User: The target is a NUDIX domain-containing protein from Eubacteriales: MKNNDVSINTVHGIFTYRAAALIINDDKLLVARHKNNPCYYAVGGAVKINETSEEAVVREVLEETGASMEIDRLVFVQERFFKYSGENHHEIVFFYFMKYRTDVNILENSYTDQGENETLHWLPISNLKQFNIVPDFLKYNLAGNLNDVKHIITKE

The starting minibinder is: MKFDEKDEEEFERAIRAYYEAAKARGVKVDEEDLIKALLNRARAYAKKGEEEKLKELIEQVKREQ

Predicted starting complex, target first:
């Protein structure tokens, strides 16, 4: 079994532990979009068993963008509750600002490790609320003082 | 656009070197997962004729060595 993600199916729903990267360059946020979904989301994925969320976010960035980036800092911890395809989902998501490197050139509409099915996009931070970004709090919480970790609970 | 079996073999060798450099810096990633991720992307670019993006991907991987 090659799937060692911390994702647990139960009769009451699905729990997933995720790490997400907030990558900012030239006042734009890097997001991904799957061709079959109307929404944008941060680069990231499930944390694996025996992996820290810091290790996970670095790995996911490398796999999805091809770039190895260092972590700047943890900025959000989200408890997220939503329904999808008839299932209750319960997620815990750690959000890290990453240090963008000057020798990395992630192009608009480039592919992730999923190829043409998932593309990368740069969205202006000054206008995030004009985009269908999930989780919704990212539209409003990237401005201001992010020196302290913020705990965010969303029920959708 | 051309990205034949010899191009894939050359790129895979570059990815393995990239993996070793990442591992030396302390990045934890499965070598075969990284190869699959970068080759799948390269193949997708070649299929869609995305020459600039394919070249940038290859150059990025080679720069990490």

Where do they meet?

Reply: The site spans a target helix carrying E55, L62 and E63, and loops including G66 and L107 through E116. The binder's three helices and one loop reach it. All structures and binding effects here are computed, not measured, and may be mistaken.

User: Binder A22, in helix 1, has no steady target contact. Does A22->L push affinity up or down?

Reply: Up, by prediction. L22 packs on target L62, probably burying more hydrophobic surface, although binder V27 and V29 lose contact with target V58 and R59, respectively. This candidate becomes the template, the design that further mutations build on.

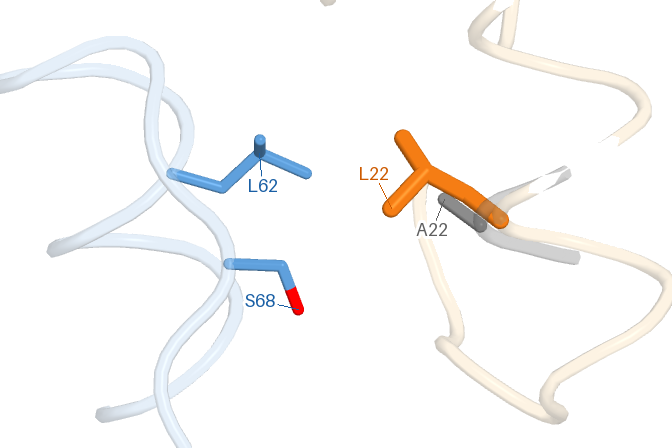
A22->L near target L62 and S68, with the old side chain gray, the new one orange and target residues blue. Throughout, dashed lines are the polar contacts of just the one model drawn; the text goes by what most predictions agree on, which may be fewer bonds.

User: Binder Q60, in helix 3, hydrogen-bonds to the backbone of target G66. Does Q60->F enhance binding?

Reply: No, predicted binding is essentially unaltered. F60 packs on target G66, A67 and V104, perhaps offsetting the lost hydrogen bond. The template keeps Q60.

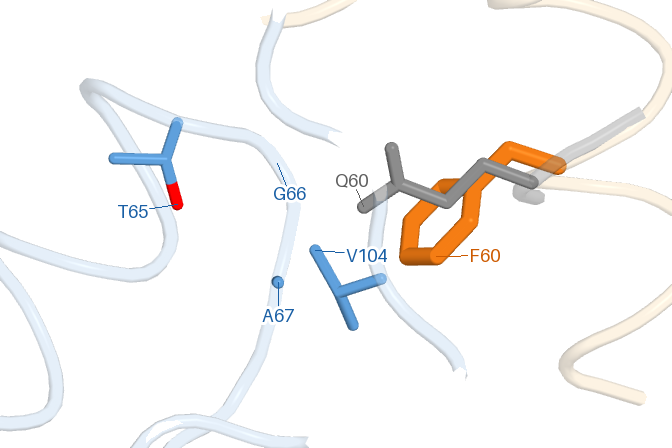
Q60->F with target G66, A67 and V104.

User: Binder V29, in the loop, packs on target L62. Which binds more tightly, V29->W or the template?

Reply: The template, by a large predicted margin. W29 touches target R59, L62 and E63, but binder D33 loses its salt bridge to target K48. The bulky ring may displace its neighbors, so touching more residues need not mean fitting better.

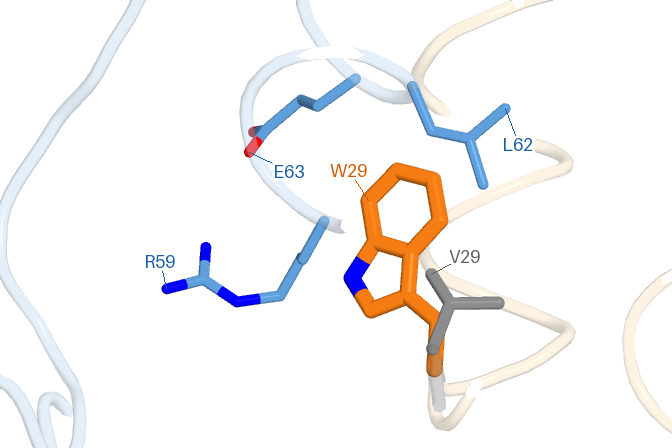
V29->W with target R59, L62 and E63.

User: Binder A44, in helix 2, rests against target Y111 and G115. What is the expected effect of A44->G?

Reply: Essentially none. G44 only grazes target Y111, while binder K47 gains a salt bridge to target E116. The methyl group may contribute little, or the new pairing may compensate. A44 stays.

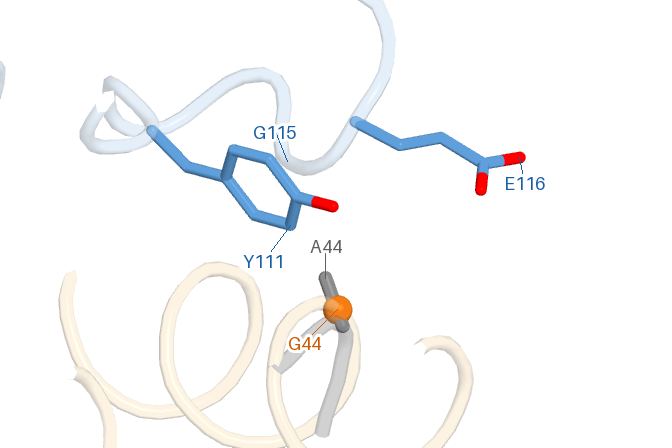
A44->G with target Y111, G115 and E116.

User: Binder L57, in helix 3, makes no lasting contact with the target. Is L57->H tighter or looser than the template?

Reply: Tighter, in the prediction. H57 makes no lasting contact either, though binder A37 now also packs on target D113. The contacts do not really explain the gain; a subtle shift of the helices is one possibility. H57 joins L22 in the template.

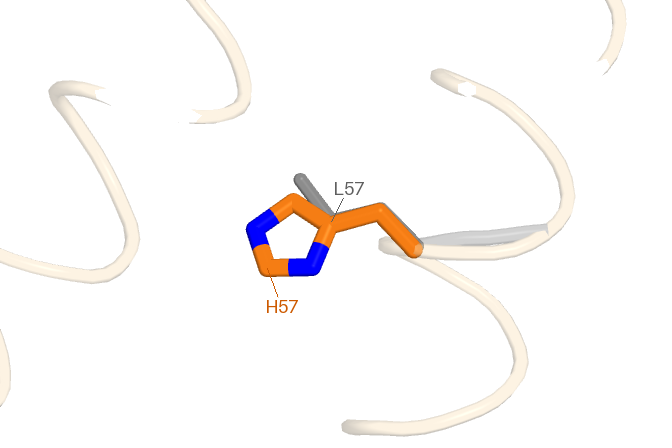
L57->H, with no target residue close enough to draw.

User: Binder A37, in helix 2, lies against target E63 and D113. Would A37->D bind less well than the template?

Reply: Yes, it is predicted to bind less well. D37 puts a negative charge beside target D113, and binder D33 loses its bridge to target K48. Repulsion probably outweighs the backbone hydrogen bonds that binder R41 gains. A37 stays.

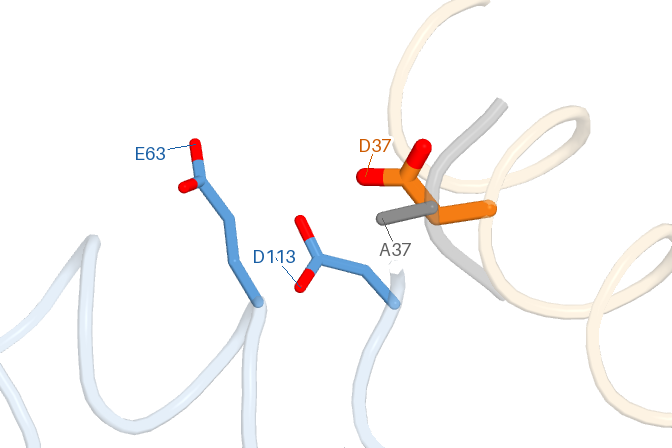
A37->D with target E63 and D113.

User: Binder R25, in helix 1, sits near the like charge of target R101. Which way does R25->I move affinity?

Reply: Neither way, the prediction suggests. I25 removes that charge but finds no steady contact, so the repulsion may cost little. The template is unchanged.

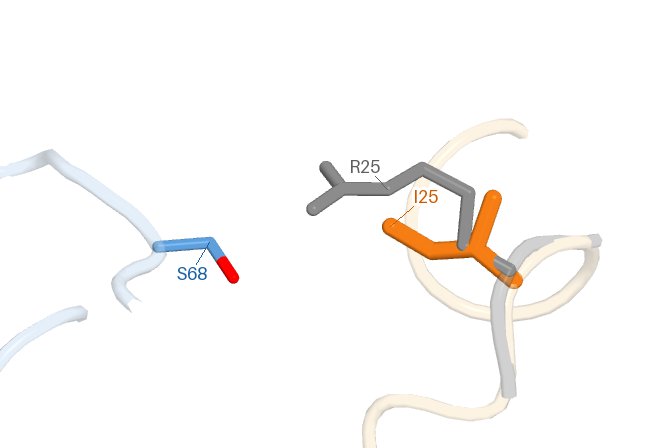
R25->I near target S68.

User: Does replacing the same arginine with a flexible, uncharged side chain, R25->M, enhance binding?

Reply: No, modelled binding stays level. M25 also settles on no target residue, suggesting that a hydrophobic side chain has little to grip here. R25 remains.

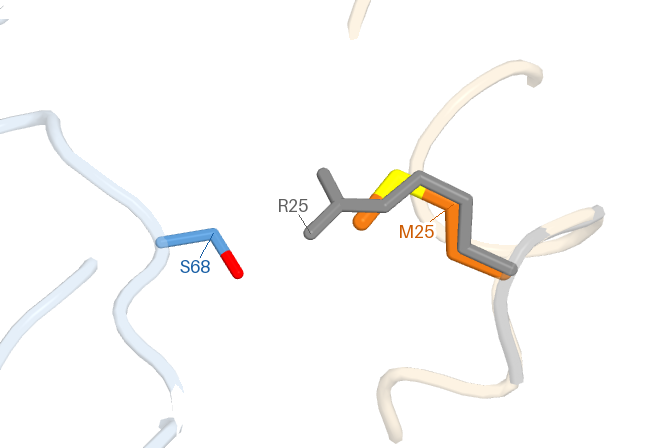
R25->M near target S68.

User: Binder R41, in helix 2, hydrogen-bonds to the backbone of target T65 and Y111 and packs on target T65 and T112. Which binds more tightly, R41->D or the template?

Reply: The template is predicted to be far tighter. The candidate has no reliable placement on the target, so its contacts are unknown. Aspartate likely fails because it is short, cannot donate those hydrogen bonds, and brings negative charge into an acidic region.

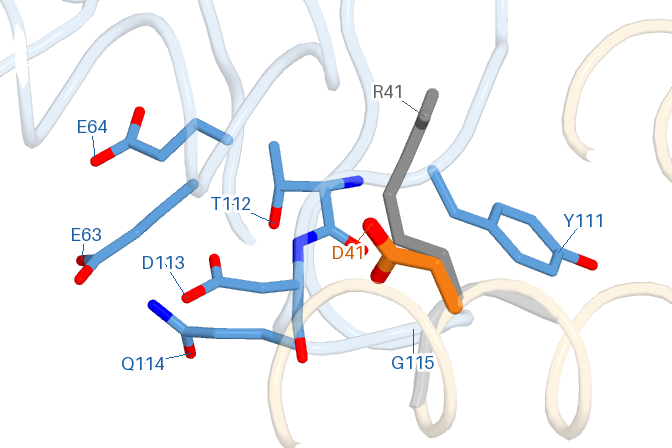
R41->D overlaid on the template's pose, with target E63, E64, Y111, T112 and D113.

User: Binder E56, in helix 3, packs on target L107. What should be expected from E56->L?

Reply: No appreciable effect on predicted binding. L56 packs on the same leucine, where glutamate's carbon chain may already suffice. Binder Y18 loses a hydrogen bond to the backbone of target S68. E56 stays.

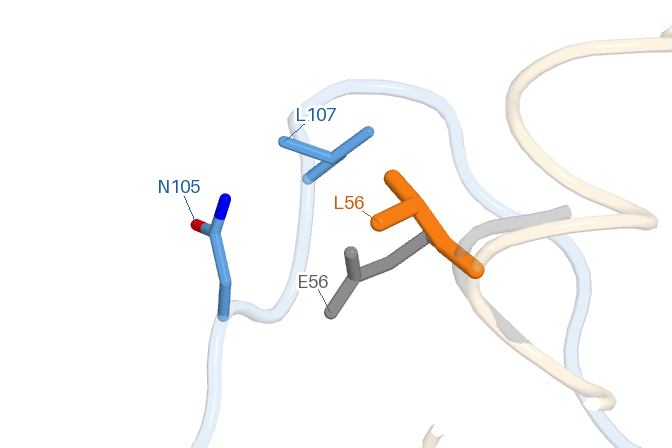
E56->L with target N105 and L107.

User: The binder's own K48, in helix 2, packs on target Y111 and E116 and forms a salt bridge with the latter. Is K48->F tighter or looser?

Reply: Neither; computed affinity roughly matches the template's. F48 still packs on target E116 but gives up the bridge and the Y111 contact, suggesting that both are dispensable. The mutation is not kept.

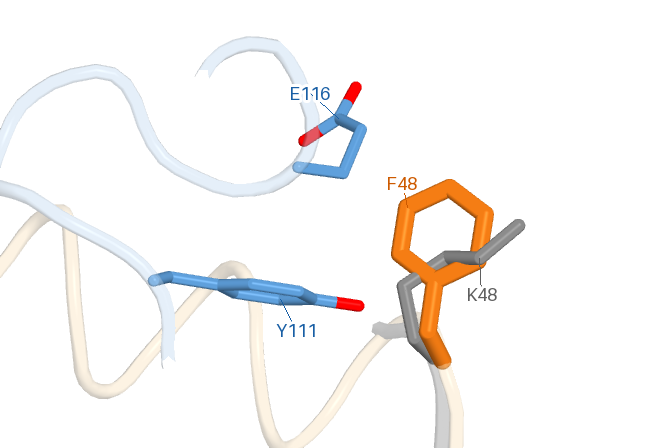
Binder K48->F with target Y111 and E116.

User: Would a neutral polar replacement for that lysine, K48->Q, bind less well?

Reply: No, about as well, by prediction. Q48 packs on both target residues, and binder K47 takes over the bridge to E116. Since phenylalanine is tolerated without that substitute, the charge pair probably matters little. The lysine stays.

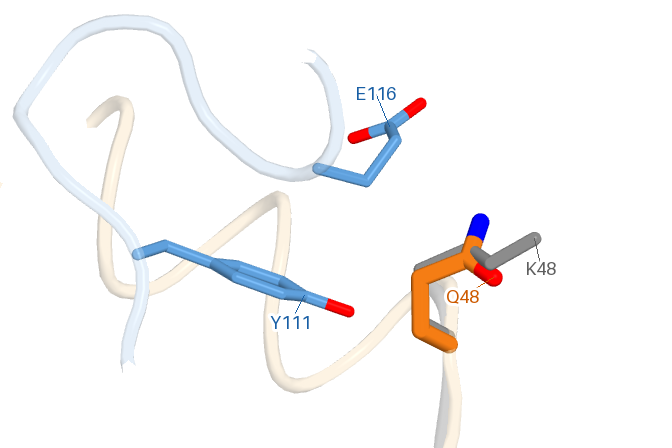
Binder K48->Q with target Y111 and E116.

User: Back at binder R25, near target R101, does R25->Y raise or lower affinity?

Reply: Neither, as modelled. Y25 hydrogen-bonds to target E70, but that bond may be too exposed to water to add much. With isoleucine and methionine also neutral, the position looks permissive. The template keeps arginine.

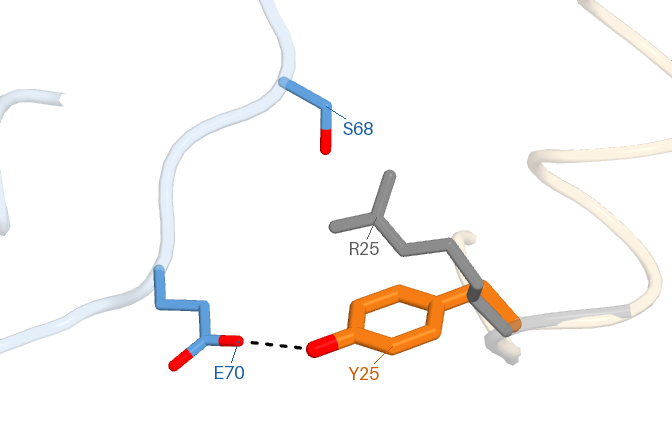
R25->Y with target S68 and E70.

User: Binder K53, in helix 3, packs on target L107 and S110. Does K53->I enhance binding?

Reply: No, it sharply reduces predicted binding. I53 scarcely reaches target L107 and misses S110, while binder K48 stops packing on target E116. The shorter, branched side chain probably cannot lie along this loop as lysine does. K53 stays.

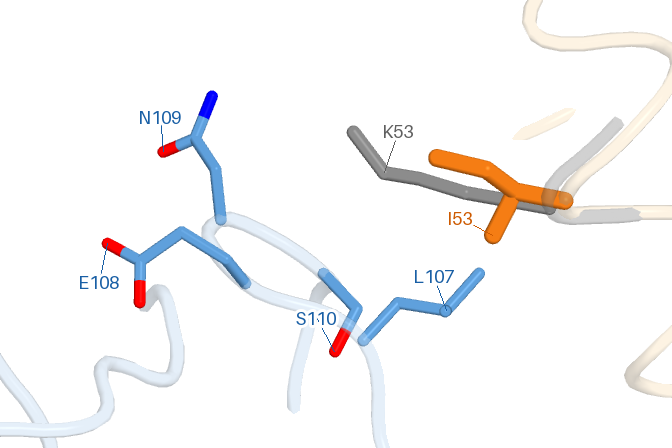
K53->I with target L107 through S110.

User: Binder K28, in the loop, packs on target E55 and forms a salt bridge with it. Which binds more tightly, K28->L or the template?

Reply: Neither; they look equivalent in the prediction. L28 keeps the packing without the bridge, so this charge pair probably contributes little. K28 is retained.

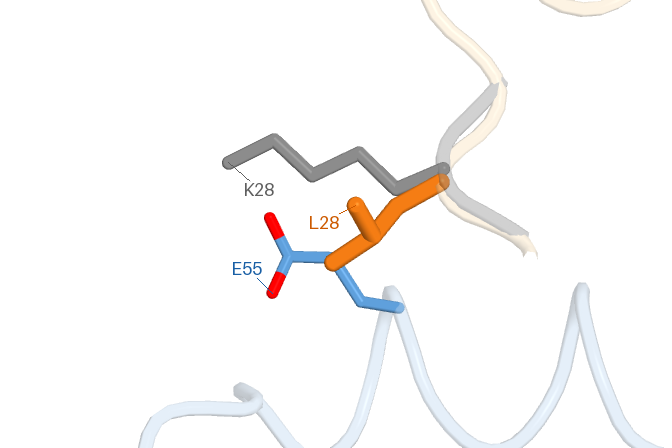
K28->L with target E55.

User: In the current template, binder Q60 only brushes target V104 and N105. What is the expected effect of Q60->H?

Reply: Expected binding is about the same. H60 hydrogen-bonds to the backbone of target G66 and packs on target A67, while binder Y18 loses its bond to target S68. These changes may cancel, and the template stands.

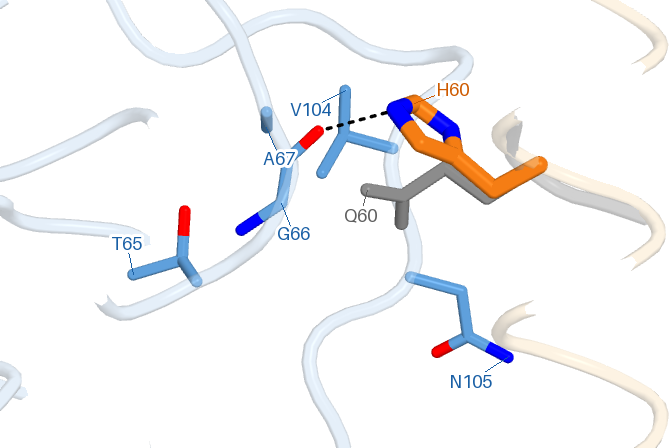
Q60->H with target G66, A67, V104 and N105.

User: Which design is best overall?

Reply: The one carrying A22->L and L57->H. It is predicted to bind far better than the starting design, and its interface is modelled with confidence.

Its sequence is: MKFDEKDEEEFERAIRAYYEALKARGVKVDEEDLIKALLNRARAYAKKGEEEKLKEHIEQVKREQ

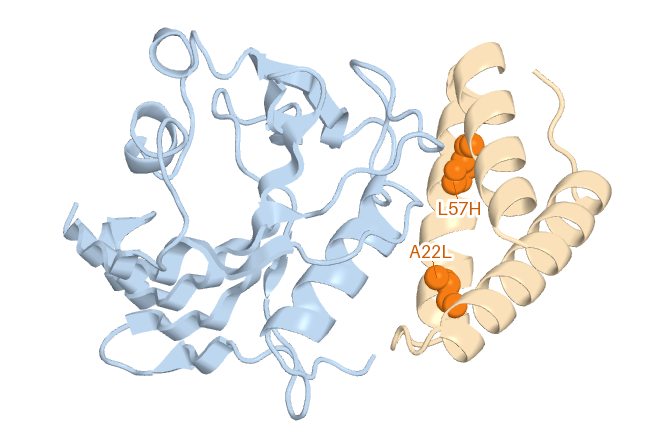
The final complex, target pale blue and binder pale orange, with the side chains that differ from the start as orange spheres.

User: What does this target want from a binder?

Reply: The predictions favor a hydrophobic cluster around target L62, made of binder Y18, L22, V29 and L34, with leucine over alanine at 22 and a compact side chain at 29. They favor arginine at binder 41, donating hydrogen bonds to the target backbone, a small uncharged residue at 37 beside target E63 and D113, and lysine's long reach at 53 along target L107 and S110. Histidine is favored at 57, for unclear reasons.

Binder Y18 and Y45 also hydrogen-bond to the target backbone, but neither they nor L34 are tested by mutation. Binder positions 25, 28, 44, 48, 56 and 60 tolerate the replacements tried, without gain. The predictions argue against acidic residues at binder 37 and 41, tryptophan's bulk at 29, and a shorter, branched side chain at 53.